# Substitutions in a nanobody against a Streptomyces oxidoreductase

The target is an SDR family NAD(P)-dependent oxidoreductase from Streptomyces.

Target sequence: MPLSAYDLTGRAAFVTGAASGIGRASALLLAEAGATVHCADRDETGLRRTYDLIADAGGSSRSHPLDVTDRGQVRAAVGAAGPLDVLVAAAGIMHTSSVLETADEDLDRVLAANFKGVLYACQEVARSLTARSAPGSLITMASGAVDSASAGRHRD

Starting nanobody, numbered sequentially: QVQLVESGGGPVEAGGSLRLSCAASGRIFRDAIMAWFRQAPGKEREFLSVLDGINGYTSIADSVKGRFTMSRDPAKITVYLQMNGLKPEDTAVYYCAADRFGWYPDLAKPSSYDDWGQGTQVTVSS

Backbone model:
Amino acid sequence: MPLSAYDLTGRAAFVTGAASGIGRASALLLAEAGATVHCADRDETGLRRTYDLIADAGGSSRSHPLDVTDRGQVRAAVGAAGPLDVLVAAAGIMHTSSVLETADEDLDRVLAANFKGVLYACQEVARSLTARSAPGSLITMASGAVDSASAGRHRD
Amino acid sequence: QVQLVESGGGPVEAGGSLRLSCAASGRIFRDAIMAWFRQAPGKEREFLSVLDGINGYTSIADSVKGRFTMSRDPAKITVYLQMNGLKPEDTAVYYCAADRFGWYPDLAKPSSYDDWGQGTQVTVSS
Repeated sequence: MPLSAYDLTGRAAFVTGAASGIGRASALLLAEAGATVHCADRDETGLRRTYDLIADAGGSSRSHPLDVTDRGQVRAAVGAAGPLDVLVAAAGIMHTSSVLETADEDLDRVLAANFKGVLYACQEVARSLTARSAPGSLITMASGAVDSASAGRHRD
Repeated sequence: QVQLVESGGGPVEAGGSLRLSCAASGRIFRDAIMAWFRQAPGKEREFLSVLDGINGYTSIADSVKGRFTMSRDPAKITVYLQMNGLKPEDTAVYYCAADRFGWYPDLAKPSSYDDWGQGTQVTVSS
């Protein structure tokens, strides 16, 4: 039985970080709910696997190999996707333990990449929704734990 | 098994128009990305246009922009290439292609497409 309470038939979703982890899981769930899922990640092998998993389950998806820290690539992919209803911004998410064991310089680069990836995805999808005067849902998978003295989360 | 069949080619005078059709048979191409390419004698296949039937995304090569238009019949799994203002240099075999994986950034590359039609000849006389 499909997730009828969350039926997304006829809707479209854009998922960054879709090649693995929470991004892949989000893409699979959205496709199970009936959405066409635009999967974005720089890992082409992982994107192919996410595509195969969605297709094997009878879902529909498109693959967008891209670097989420490059606004031009994000804009091009969002433009190619057309009308979108849902964004899941999961690119660049890093486990807390990996962050805590990373050298300071590498940590700064990881945090900057995570922020750009979320910001650019949100901005480009919001721009598309605003241009269409359409409702939509933007879901961010960001962790603020590495920017504070204690583990914390924020969700927009 | 998937088959793509082009039609509508033939001889035409310069300045004239043709409308090519590509009909899919076998398993459904409703969700497939469809494209048109052409190949002149002795040359490599040239990308012309692509259309994603799910969201209406389309792109057209600069070399034919303003003269060629790609469209889809929403009631059928058929795509069209409307060719206006035809020139002798448009003489080529025109191919329809399908990408079942929806792999976006390389849609102008022939290697992105899994299925190809047999082609239809367009010959533009001076």

All structures and outcomes here are computed rather than measured, and may not reflect real binding.

## 1. P105I

The binder's P105, in CDR3, rests against target P65. Would P105I make the complex more or less stable?

Prediction: Less stable.

The mutant has no reliable docked position. Branched isoleucine may be too bulky beside P65.

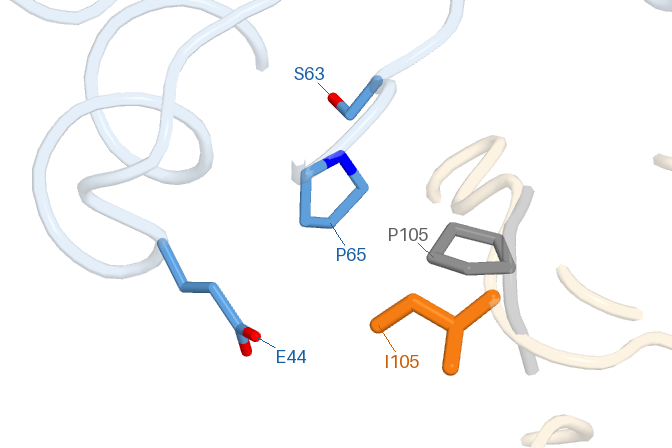
P105I near target E44, S63 and P65, with the old side chain gray, the new one orange and target residues blue. The close-ups each come from a single predicted structure, whose polar contacts are dashed; the discussion ignores those that don't recur across predictions.

## 2. Y104E

In CDR3, Y104 lies against target R62, H64 and A80 and forms a backbone hydrogen bond with S63. Is Y104E beneficial for engaging the target?

Prediction: No, it is highly detrimental.

No convincing binding mode emerges. Glutamate could in principle pair with R62, but probably cannot replace a ring spanning three residues.

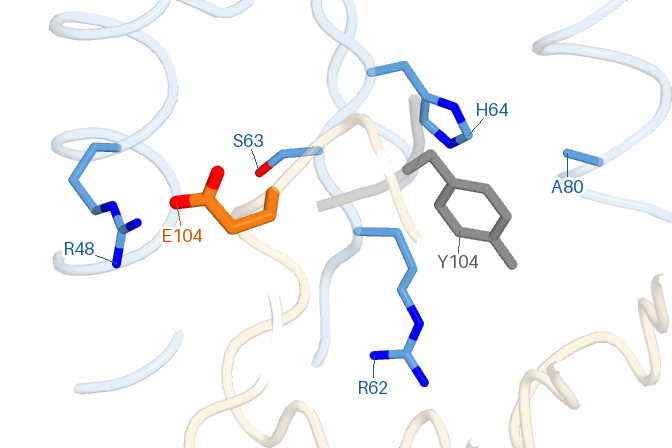
Y104E laid onto the earlier pose, near target R62, S63, H64 and A80.

## 3. I54F

I54, in CDR2, contacts target T36 and R62. True or false: I54F would favor binding.

Prediction: False; it would disfavor binding.

The mutant's placement is uncertain. Phenylalanine is also hydrophobic, so its size or shape is the likelier problem.

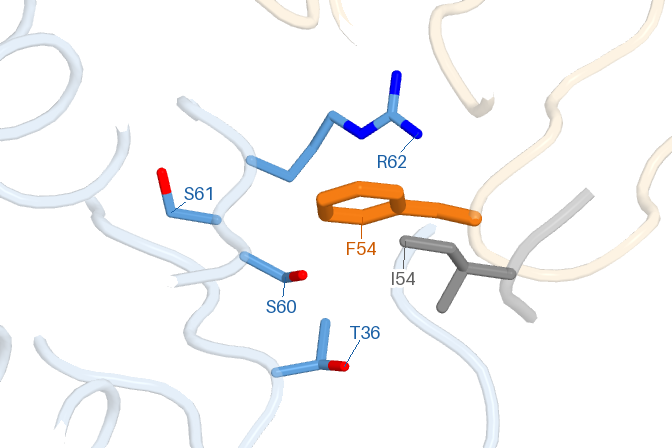
I54F near target T36, S60, S61 and R62.

## 4. I33K

I33, in CDR1, leans on target R62. Does I33K make the binder stickier?

Prediction: No, much less sticky.

The mutant finds no dependable fit. Lysine presumably gives up nonpolar contact while bringing a positive charge close to arginine.

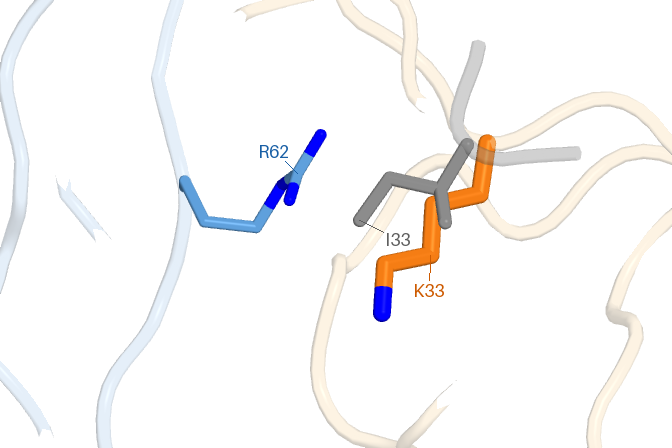
I33K beside target R62.

## 5. I33T

Threonine is branched like I33, which touches target R62, but smaller and polar. Would I33T make the complex more or less stable?

Prediction: Less stable.

Docking is again uncertain, though the setback is smaller than with lysine. Both results suggest that R62 needs a hydrophobic neighbor here.

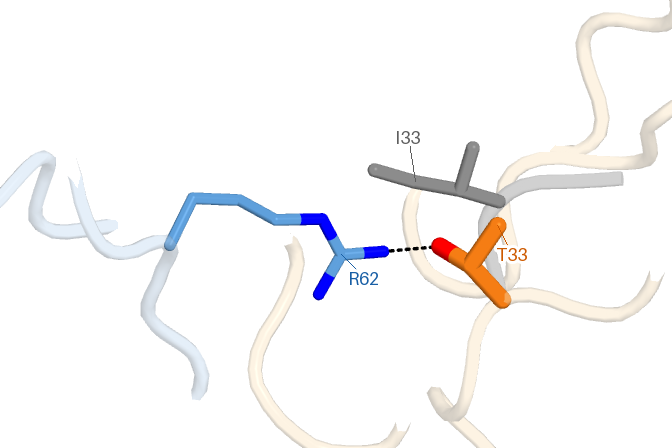
I33T beside target R62.

## 6. P105A

Alanine would replace the P105 ring, which meets target P65, with a methyl group. Is P105A beneficial for engagement?

Prediction: Yes, it is beneficial.

A105 keeps the P65 contact, and the binder's W103 now also reaches target R48. A small side chain without proline's backbone constraint may let the loop settle better. This mutant becomes the incumbent, the best design so far.

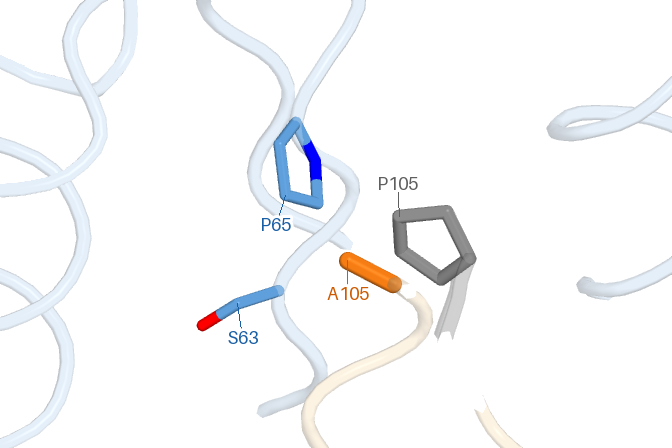
P105A near target S63 and P65.

## 7. I54L

In the incumbent, I54 only grazes target T36 and R62. True or false: I54L would favor binding.

Prediction: False; it would disfavor binding.

Leucine sits more fully against both, but the binder's N55 loses its packing against target A81. As with phenylalanine, a different shape may unsettle CDR2.

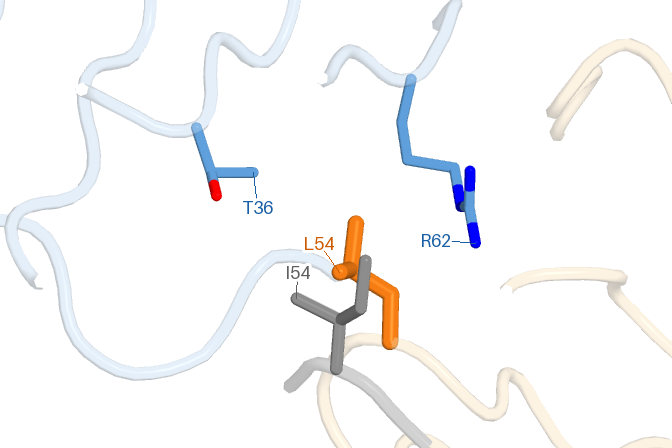
I54L near target T36 and R62.

## 8. Y104K

The incumbent's Y104 still touches target R62, H64 and A80, with its backbone bonded to S63. Does Y104K make the binder stickier?

Prediction: No, much less sticky.

No credible complex forms in the model. Both charges fare badly here, pointing to loss of the aromatic ring as the shared cause.

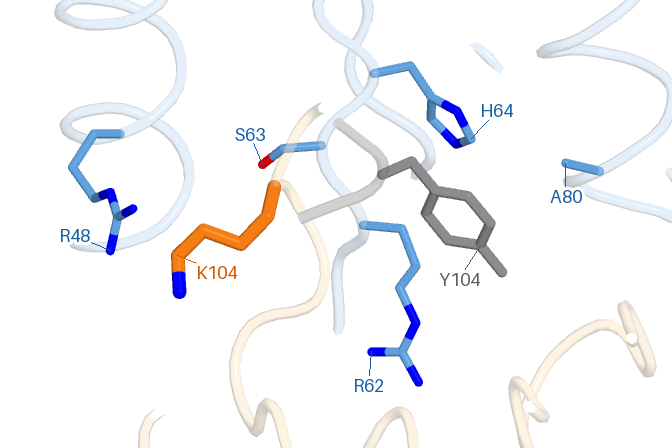
Y104K laid onto the earlier pose, near target R62, S63, H64 and A80.

## 9. Y57N

Y57, in CDR2, covers target A80. Would Y57N make the complex more or less stable?

Prediction: Far less stable.

The mutant cannot be placed with confidence. Short, polar asparagine is probably a poor cover for alanine's nonpolar surface.

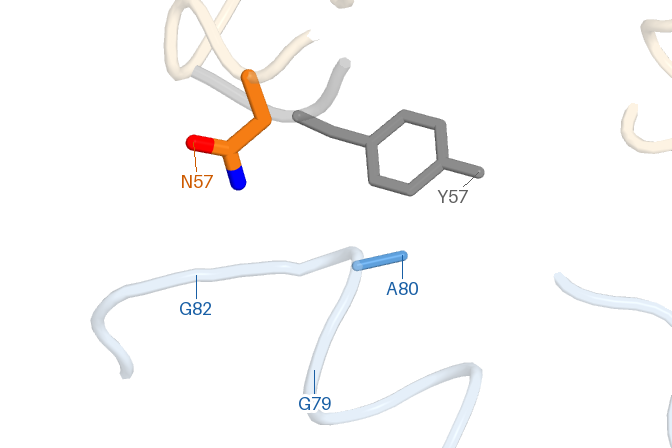
Y57N laid onto the earlier pose, near target G79, A80 and G82.

## 10. G102S

G102, in CDR3, makes a backbone-to-backbone hydrogen bond with target S63. Is G102S beneficial for engagement?

Prediction: No, it is highly detrimental.

The binding mode becomes uncertain. This close approach to the target's strand may require glycine's backbone freedom or its lack of a side chain.

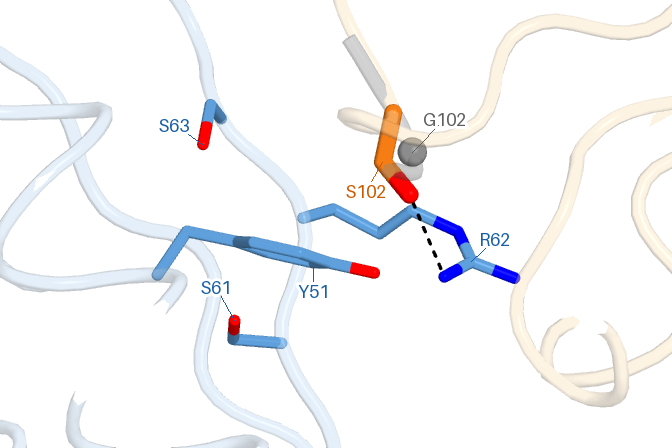
G102S near target Y51, S61, R62 and S63.

## 11. W103S

W103, in CDR3, spreads across target E44, L47, R48, S63 and P65. True or false: W103S would favor binding.

Prediction: True.

Serine only brushes S63 and P65, so contacts do not explain the gain. Perhaps removing bulk eases the loop's fit along the strand. The incumbent now carries P105A and W103S.

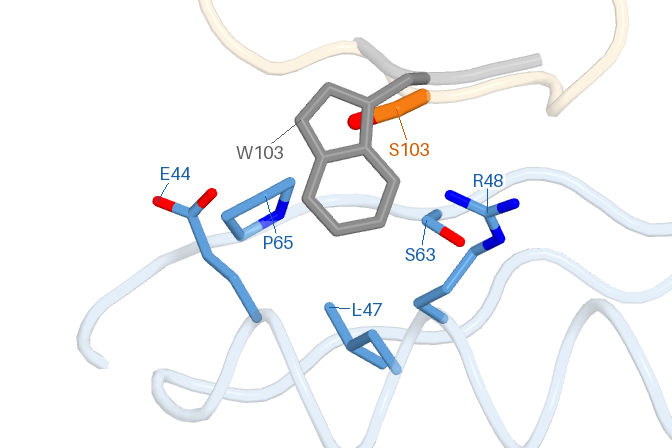
W103S near target E44, L47, R48, S63 and P65.

## 12. S103R

The incumbent's S103 makes only light contact with target S63 and P65. Does S103R make the binder stickier?

Prediction: No, much less sticky.

No trustworthy docking results. Arginine might have paired with target E44, but it restores bulk and could be repelled by target R48.

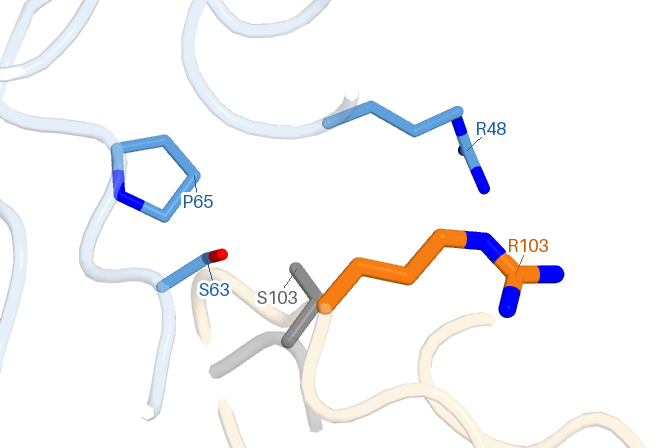
S103R near target R48, S63 and P65.

## 13. A105P

A105 touches target P65, and A105P would restore the starting residue, now alongside S103. Would the complex be more or less stable?

Prediction: Far less stable.

The restored proline has no consistent contact with the target. It did reach P65 in the starting design, so its rigidity may cost more once W103 is gone.

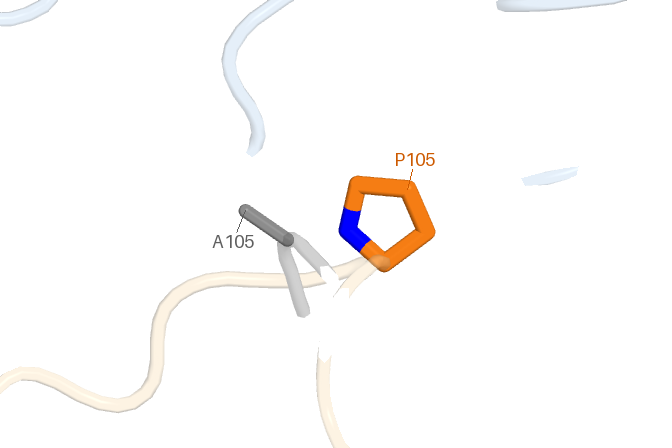
A105P, with the old binder laid onto the new pose and no target residue close enough to draw.

## 14. S103Y

Tyrosine would put an aromatic ring where S103 skims target S63 and P65. Is S103Y beneficial for engagement?

Prediction: No, it is highly detrimental.

Y103 hydrogen-bonds to target E44 and lies against E44, S63 and P65, so the loss is not evident from its contacts. Serine outperforms all three large residues tried here, suggesting that bulk hinders the loop's fit.

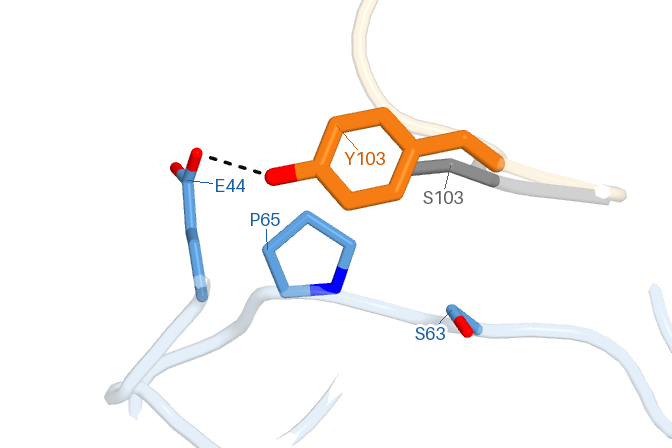
S103Y near target E44, S63 and P65.

## 15. F101S

F101, in CDR3, rests on target R48 and Y51. True or false: F101S would favor binding.

Prediction: True.

Serine leaves R48 and retains only a glancing contact with Y51, which does not account for the improvement. As at position 103, a smaller residue may help CDR3 settle. F101S is kept.

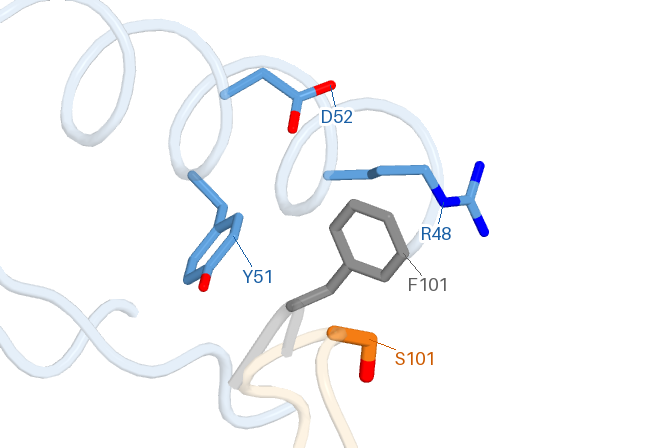
F101S near target R48, Y51 and D52.

## What this target wants

The best design combines F101S, W103S and P105A. It is predicted to bind far better than the start, with moderate confidence in the modelled interface.

Final sequence: QVQLVESGGGPVEAGGSLRLSCAASGRIFRDAIMAWFRQAPGKEREFLSVLDGINGYTSIADSVKGRFTMSRDPAKITVYLQMNGLKPEDTAVYYCAADRSGSYADLAKPSSYDDWGQGTQVTVSS

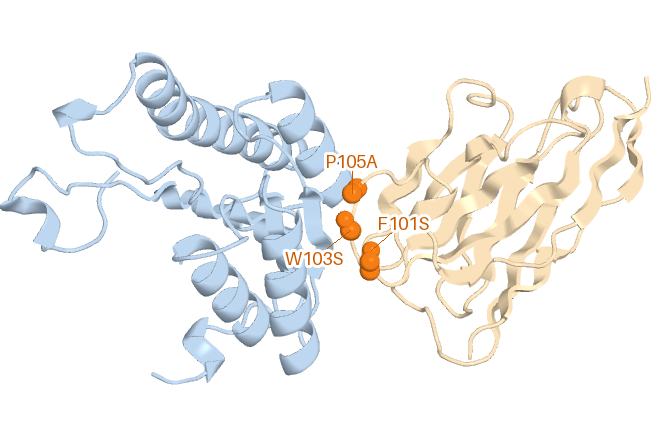
The final complex, with the target pale blue, the binder pale orange and the changed side chains as orange spheres.

The predictions favor an interface centered on the target's strand from R62 to P65. Binder G102 and Y104 form backbone hydrogen bonds with S63, and the Y104 ring meets R62, H64 and A80. Keep the glycine and that ring.

Target R62 also receives a salt bridge from binder D52, a backbone hydrogen bond from D31, and nonpolar contact from I33 and I54, where isoleucine beats the alternatives tried. Binder Y57 covers target A80, while N55 hydrogen-bonds to the backbone of A80 and A81. D31, D52 and N55 were never varied, so their importance is inferred from structure alone.

Elsewhere in CDR3, the predictions favor small side chains: serine at 101 and 103, and alanine at 105. They disfavor large residues at those positions, proline at 105, a charge at 104, and lysine or small polar residues in place of the nonpolar contacts tested at 33 and 57. Extra contact with the target's E44 to Y51 helix appears to matter less than a good fit along its strand.